# Tuning a nanobody against a GNAT acetyltransferase

The surface this nanobody covers is built mainly from two helices, with neighboring strands and loops at the edge. One helix mixes hydrophobic side chains with polar and charged ones, while the other offers lysines and a histidine. The target is a GNAT family acetyltransferase from *Dokdonia pacifica*, or possibly one domain of it.

Target sequence: MSEIVSIKENTSSYDMIYQHLKNVEGLYVPPLSTYVNLEDYSHKLSNKADTIEILFDNNLVGLAAYYNNDQYLYLSNISIEKEYLKRGYGTILINRLIEKSLLYKKKILLEVNKGNTKAIKFYKKHGFMVHKTIDDSYEMCLQ

Starting nanobody: EVQLVESGGGLVQAGGSLRLSCVASGITISNHLLAWYRQPPGNERDWVATILRGSTLYADSVKGRFTVSRDNAKNTLYLQMNSLEPEDTATYYCWDSRRIIWGQGTLVTVSS

In silico complex, binder last:
Amino acid sequence: MSEIVSIKENTSSYDMIYQHLKNVEGLYVPPLSTYVNLEDYSHKLSNKADTIEILFDNNLVGLAAYYNNDQYLYLSNISIEKEYLKRGYGTILINRLIEKSLLYKKKILLEVNKGNTKAIKFYKKHGFMVHKTIDDSYEMCLQ
Amino acid sequence: EVQLVESGGGLVQAGGSLRLSCVASGITISNHLLAWYRQPPGNERDWVATILRGSTLYADSVKGRFTVSRDNAKNTLYLQMNSLEPEDTATYYCWDSRRIIWGQGTLVTVSS
């Protein structure tokens, strides 16, 4: 029996990542494409980042993309397609990243726009705290 | 079939202690990332503690008071809660990241 939902790492192509980001970019505050080129960002993620992926029926519906830097893990993107929200997938993605943090013994850093109150609340309920303020954004940290 | 069952909740005075258990059945939880979350009355579920093998993480609000541990032979996750405060009142849930399942919850009420 084929699994309808699966959790994978580093298996998504540029095309899958690009299509996912295009589908979710309007859920960002501000929308993702207002401050990044989606093609360039998708290439960077597919070539340079590590990914934790939720696949539904072989389609990428949830993505956490992070960089394993010398000093810390940097969470560049965490997103879930609108139709798949409120199914606990965000909790899965963030905890898989926390697993990496524990294995690598590195803190997690991220940047989030101050106006994105939903994302800030999500990070806080998973143990992230505001570390500092940078212009229109917070830098948040776990540990 | 596959279940996580929390127990050990109850009514306790502030300053007291409780030990919560989460027994897994139908799955083996060794080497899984396991977590405790809690849901205060009328609020959303908040993270409390995480354990992966020997590594642990704690929410700032419970650090130094709560200890997460596990017994792989008993397929059980524990949360030792000391110096309890009324703000710790919540339903406590265990969670297994690999099977994406929650337990049913156990209620902890801390009276002043």

All structures and all verdicts on binding come from computation, not measurement. Each design is compared with the working design, the best one so far. Mutations are always in the nanobody, which is numbered sequentially rather than by an antibody scheme.

## Design 1: p.Arg98Asp

The CDR3 mutation p.Arg98Asp is predicted to be harmless. Arg98 forms a salt bridge with target Glu99 but also lies against the like-charged target Arg96, whereas aspartate keeps no lasting contact. Losing an attraction and a repulsion together may even out. The working design keeps arginine.

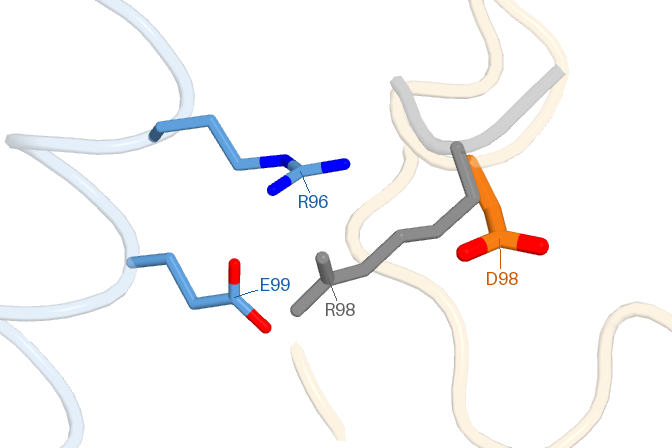
p.Arg98Asp beside target Arg96 and Glu99, with the old side chain in gray, the new one in orange and target residues in blue. Only one of the repeated predictions is pictured each time, with dashes for its possible hydrogen bonds; the discussion ignores those that don't recur across predictions.

## Design 2: p.Trp95Met

With p.Trp95Met, also in CDR3, predicted affinity falls. Tryptophan spans target Thr91, Ile92 and Asn95, but methionine reaches only Asn95, and the nanobody's Ile100 loses target Ile7. The slimmer chain probably covers this patch less well, and Trp95 stays.

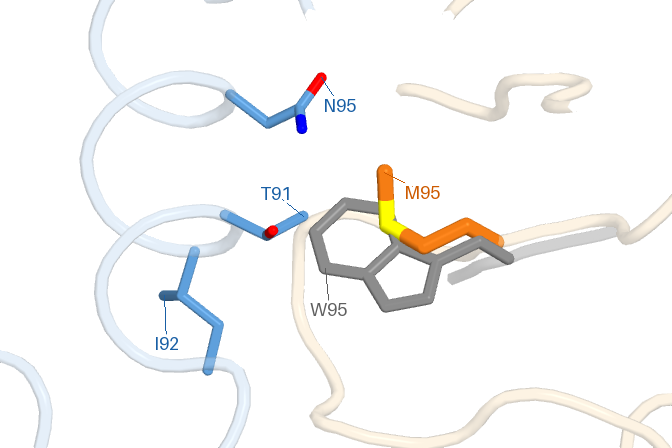
p.Trp95Met with target Thr91, Ile92 and Asn95.

## Design 3: p.Leu52Phe + p.Ser97Asn

The pair p.Leu52Phe + p.Ser97Asn is predicted to be helpful. In CDR2, phenylalanine meets the same target residues as leucine (Glu99, Leu102 and Leu103) with a broader hydrophobic face. In CDR3, serine only grazes target Arg96, while asparagine hydrogen-bonds to the backbone of target Ile92 and rests against target Asn95.

Meanwhile, the nanobody's Leu57 loses target Gln143, and its Trp95 loses target Asn95. Either mutation could account for the gain, and both enter the working design.

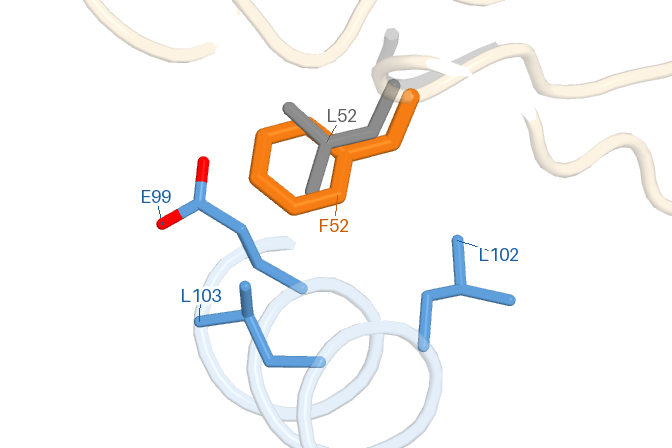
p.Leu52Phe with target Glu99, Leu102 and Leu103.

## Design 4: p.Asn97Leu

Predicted affinity is far lower with p.Asn97Leu. No reliable binding pose emerges, so the new contacts are unknown. Leucine cannot make asparagine's side-chain hydrogen bond, and its hydrophobic bulk may fit poorly beside the target's Ile92 backbone and Asn95. Asn97 remains.

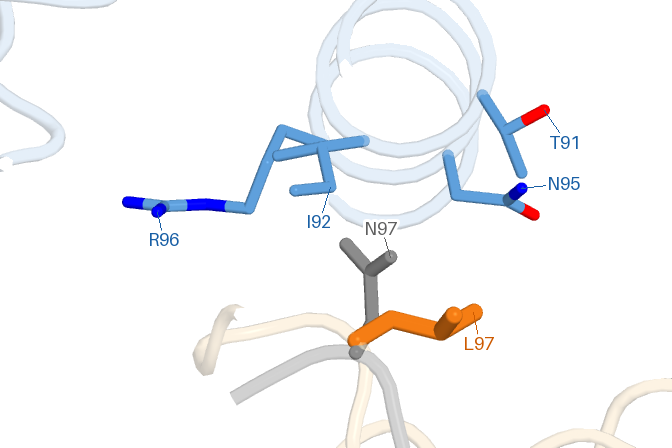
p.Asn97Leu with target Thr91, Ile92, Asn95 and Arg96.

## Design 5: p.Phe52Leu + p.Asn97Phe

With p.Phe52Leu + p.Asn97Phe, the nanobody is predicted to bind far more weakly, and its placement becomes uncertain. The starting design accommodates Leu52, so suspicion falls on the large nonpolar ring replacing Asn97, although the two effects are not separated. Neither mutation is kept.

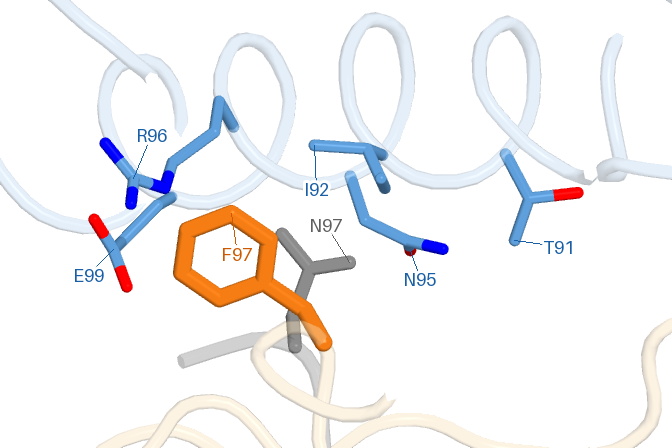
p.Asn97Phe, laid onto the earlier design's pose, with target Thr91, Ile92, Asn95, Arg96 and Glu99.

## Design 6: p.Arg98Lys

Predicted affinity holds steady with p.Arg98Lys. Lysine retains the positive charge, yet keeps neither the salt bridge to target Glu99 nor the close approach to target Arg96. As with aspartate, the result suggests this position contributes little overall. The working design is unchanged.

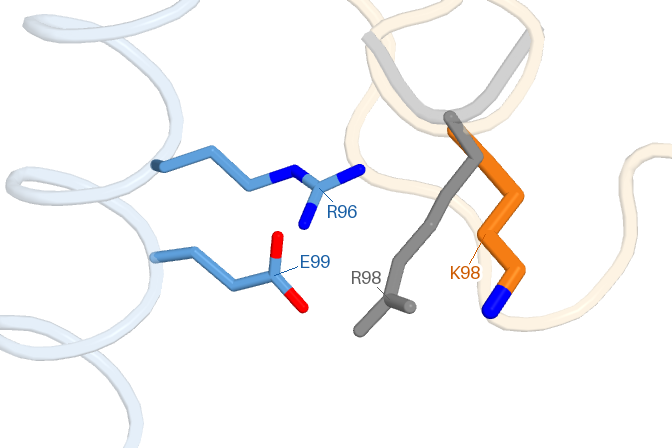
p.Arg98Lys with target Arg96 and Glu99.

## Design 7: p.Asn97Thr

The mutation p.Asn97Thr is predicted to be harmless. Threonine gives up the hydrogen bond to the target's Ile92 backbone and only brushes Ile92, Asn95, Arg96 and Glu99. That bond therefore seems dispensable, and being small and polar may matter more here. With nothing gained, Asn97 stays.

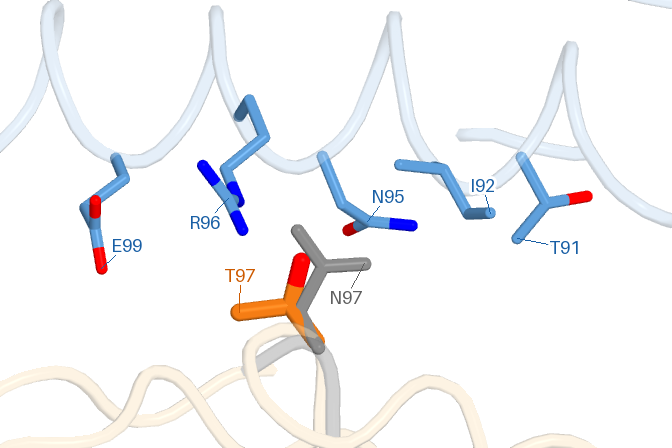
p.Asn97Thr with target Thr91, Ile92, Asn95, Arg96 and Glu99.

## Design 8: p.Ser55Met

With p.Ser55Met in CDR2, predicted affinity rises. Both side chains touch target Leu102, but methionine's long, flexible, nonpolar chain is probably a better partner for leucine than serine's hydroxyl. Met55 joins the working design.

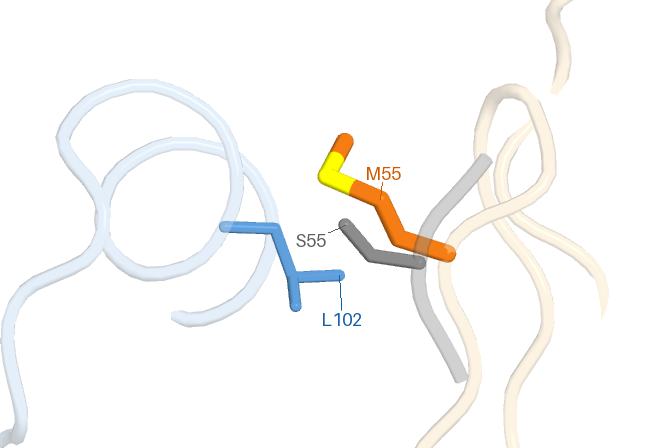
p.Ser55Met with target Leu102.

## Design 9: p.Phe52Asp + p.Asn97Ser

The combination p.Phe52Asp + p.Asn97Ser is predicted to be very harmful, leaving no trustworthy pose. Serine at 97 is tolerated in the starting design, which makes Asp52 the likelier cause. It would put a negative charge beside target Glu99 and strip hydrophobic cover from target Leu102 and Leu103. Both mutations are dropped.

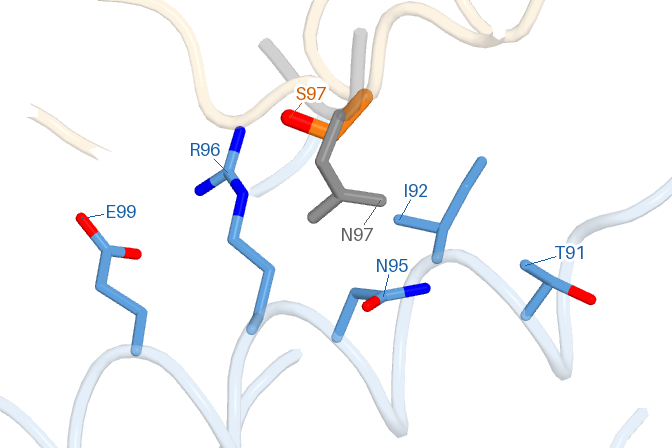
p.Asn97Ser with target Thr91, Ile92, Asn95, Arg96 and Glu99.

## Design 10: p.Arg53Asp

Predicted affinity is lower with p.Arg53Asp in CDR2. Arginine makes only glancing contact with target Leu103, and aspartate makes no stable contact. The nanobody's Leu57 also trades target Leu102 for Leu142. Charge reversal could play a part, but the contacts offer no clear explanation. Arg53 is retained.

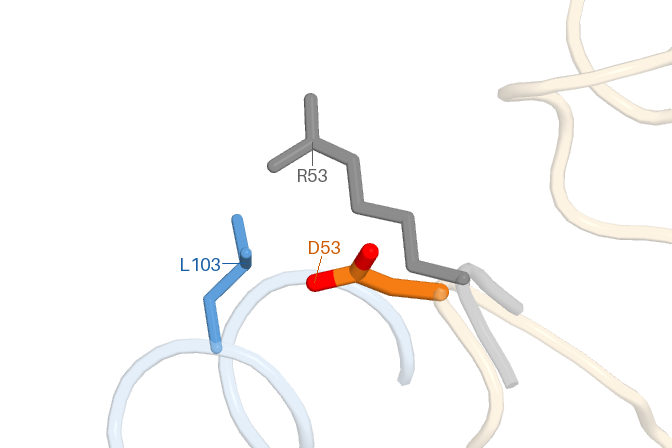
p.Arg53Asp with target Leu103.

## Design 11: p.Trp95Thr

With p.Trp95Thr, predicted affinity falls sharply. Tryptophan lies across target Thr91 and Ile92, while the threonine variant cannot be positioned with confidence. A short, polar side chain probably leaves too much of that patch uncovered, and the mutation is set aside.

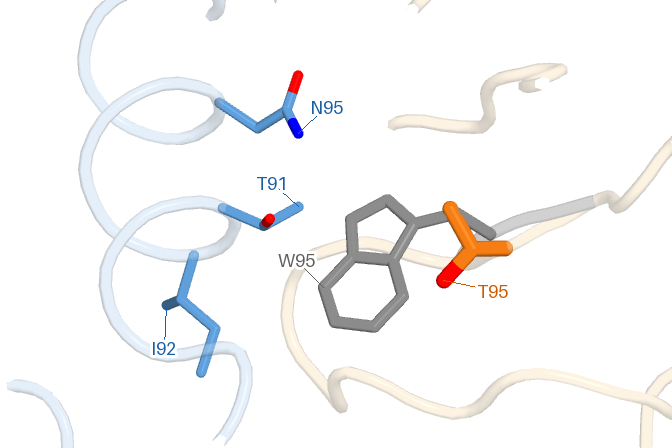
p.Trp95Thr, laid onto the earlier design's pose, with target Thr91, Ile92 and Asn95.

## Design 12: p.Trp95Gln

The p.Trp95Gln design is predicted to bind much more weakly. Glutamine hydrogen-bonds to target Asn95 but abandons Thr91 and Ile92. Elsewhere, the nanobody's Tyr37, Asn97 and Ile100 gain contacts with target Thr91, Arg96 and Val5, respectively, while its Glu44 loses target Lys121 and its Leu57 loses target Leu102.

The new interactions apparently cannot replace nonpolar contact at this position, so Trp95 stays.

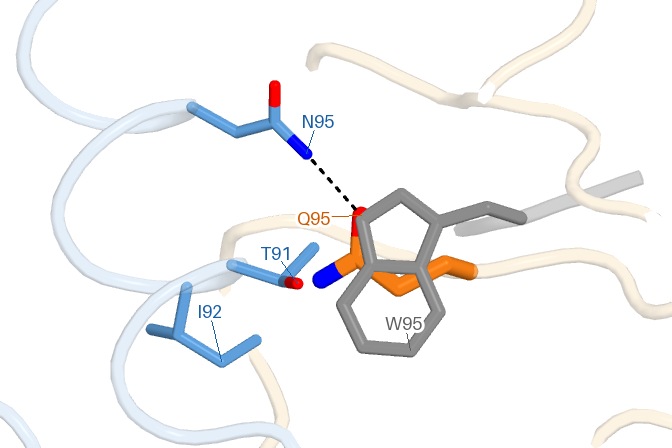
p.Trp95Gln with target Thr91, Ile92 and Asn95.

## Design 13: p.Trp95Leu

Predicted affinity is about the same with p.Trp95Leu. Leucine sits only lightly against target Thr91, Ile92 and Asn95, and the nanobody's Asn97 gains a hydrogen bond to that asparagine. A branched hydrophobic side chain, perhaps helped by the new bond, seems to substitute where flexible methionine and the polar residues do not. The working design keeps tryptophan.

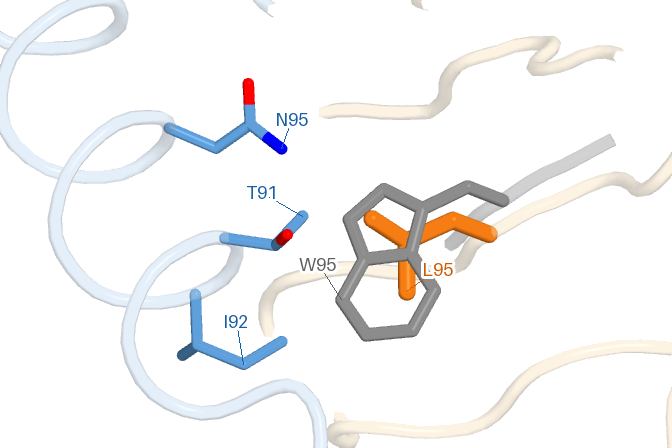
p.Trp95Leu with target Thr91, Ile92 and Asn95.

## Design 14: p.Arg53Ser

The mutation p.Arg53Ser is predicted to be harmful. Serine loses arginine's faint touch on target Leu103 and gains nothing lasting. Because a neutral replacement also costs predicted affinity, aspartate's negative charge is unlikely to be the whole story. Arginine's length or positive charge may matter, and it remains.

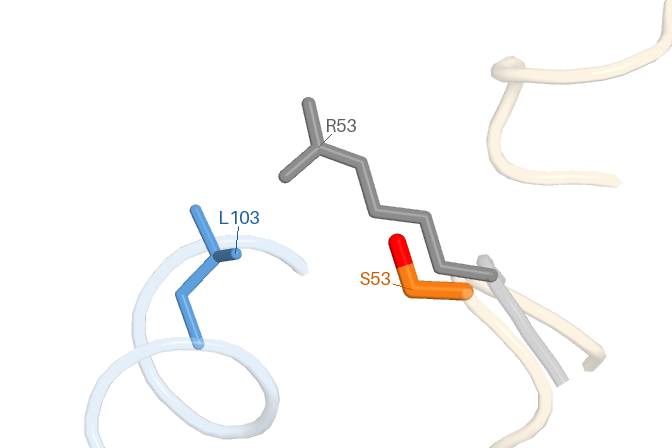
p.Arg53Ser with target Leu103.

## Design 15: p.Thr50Ala

With p.Thr50Ala in CDR2, the nanobody is predicted to bind more tightly. Threonine has no persistent target contact, and alanine just reaches target Ile98. The bigger changes are next door: framework Trp47 gains target Ile98 and Leu142, and the nanobody's Leu57 moves from target Leu102 to Leu142.

The smaller side chain plausibly lets its hydrophobic neighbors settle onto the target. Ala50 is carried forward.

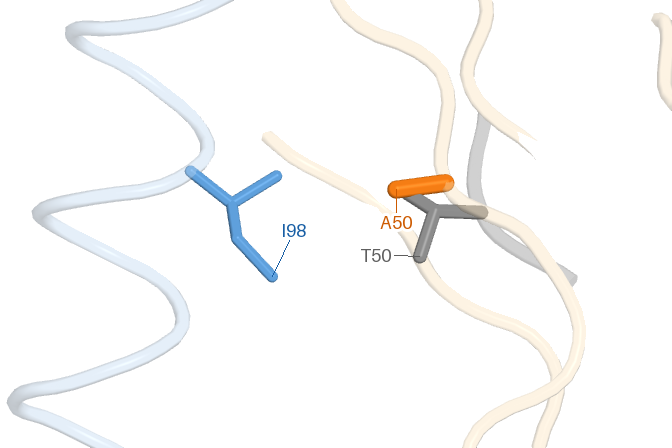
p.Thr50Ala with target Ile98.

## Design 16: p.Arg99Ala

Predicted affinity is higher with p.Arg99Ala in CDR3. Neither side chain has a sustained contact with the target, so direct interactions do not explain the gain. An effect on loop shape or overall charge is possible. Ala99 enters the working design.

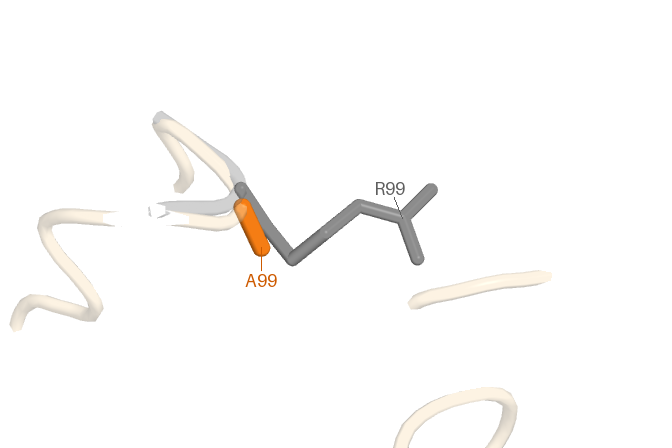
Close-up of p.Arg99Ala, with no target residue near enough to be drawn.

## What this target wants from a binder

The best design overall carries p.Thr50Ala + p.Leu52Phe + p.Ser55Met + p.Ser97Asn + p.Arg99Ala. It is predicted to bind far more tightly than the starting nanobody, with a confidently modelled interface.

Final nanobody: EVQLVESGGGLVQAGGSLRLSCVASGITISNHLLAWYRQPPGNERDWVAAIFRGMTLYADSVKGRFTVSRDNAKNTLYLQMNSLEPEDTATYYCWDNRAIIWGQGTLVTVSS

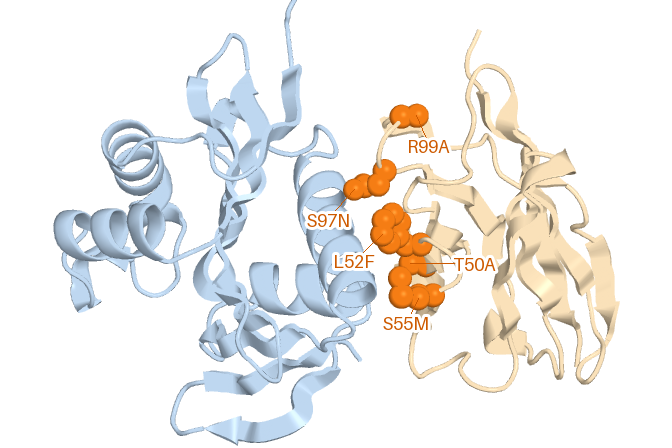
The whole final complex, with the target in pale blue, the nanobody in pale orange and side chains that differ from the start as orange spheres.

The predictions favor hydrophobic cover along the target helix running from Thr91 to Leu103. At one end, the nanobody's Trp95 covers Thr91 and Ile92, and leucine is its only tested equal. At the other, the nanobody's Phe52 and Met55 share Leu102, with Phe52 also reaching Glu99 and Leu103. CDR1 Leu33 lies between them.

The framework supplies contacts that no mutation tests directly. Its Tyr37 hydrogen-bonds to target Asn95 and His126, and its Glu44 forms salt bridges with target Lys121 and Lys125. Its Trp47 makes a backbone hydrogen bond to target Lys125 and lies against Ile98, His126, Gly127 and Leu142.

Elsewhere on the nanobody, the predictions favor asparagine or threonine at 97, arginine at 53, and alanine at 50 and 99, while 98 accepts either charge. They argue against methionine or polar residues at 95, short polar replacements at 53, bulky hydrophobic side chains at 97 and, probably, a negative charge at 52.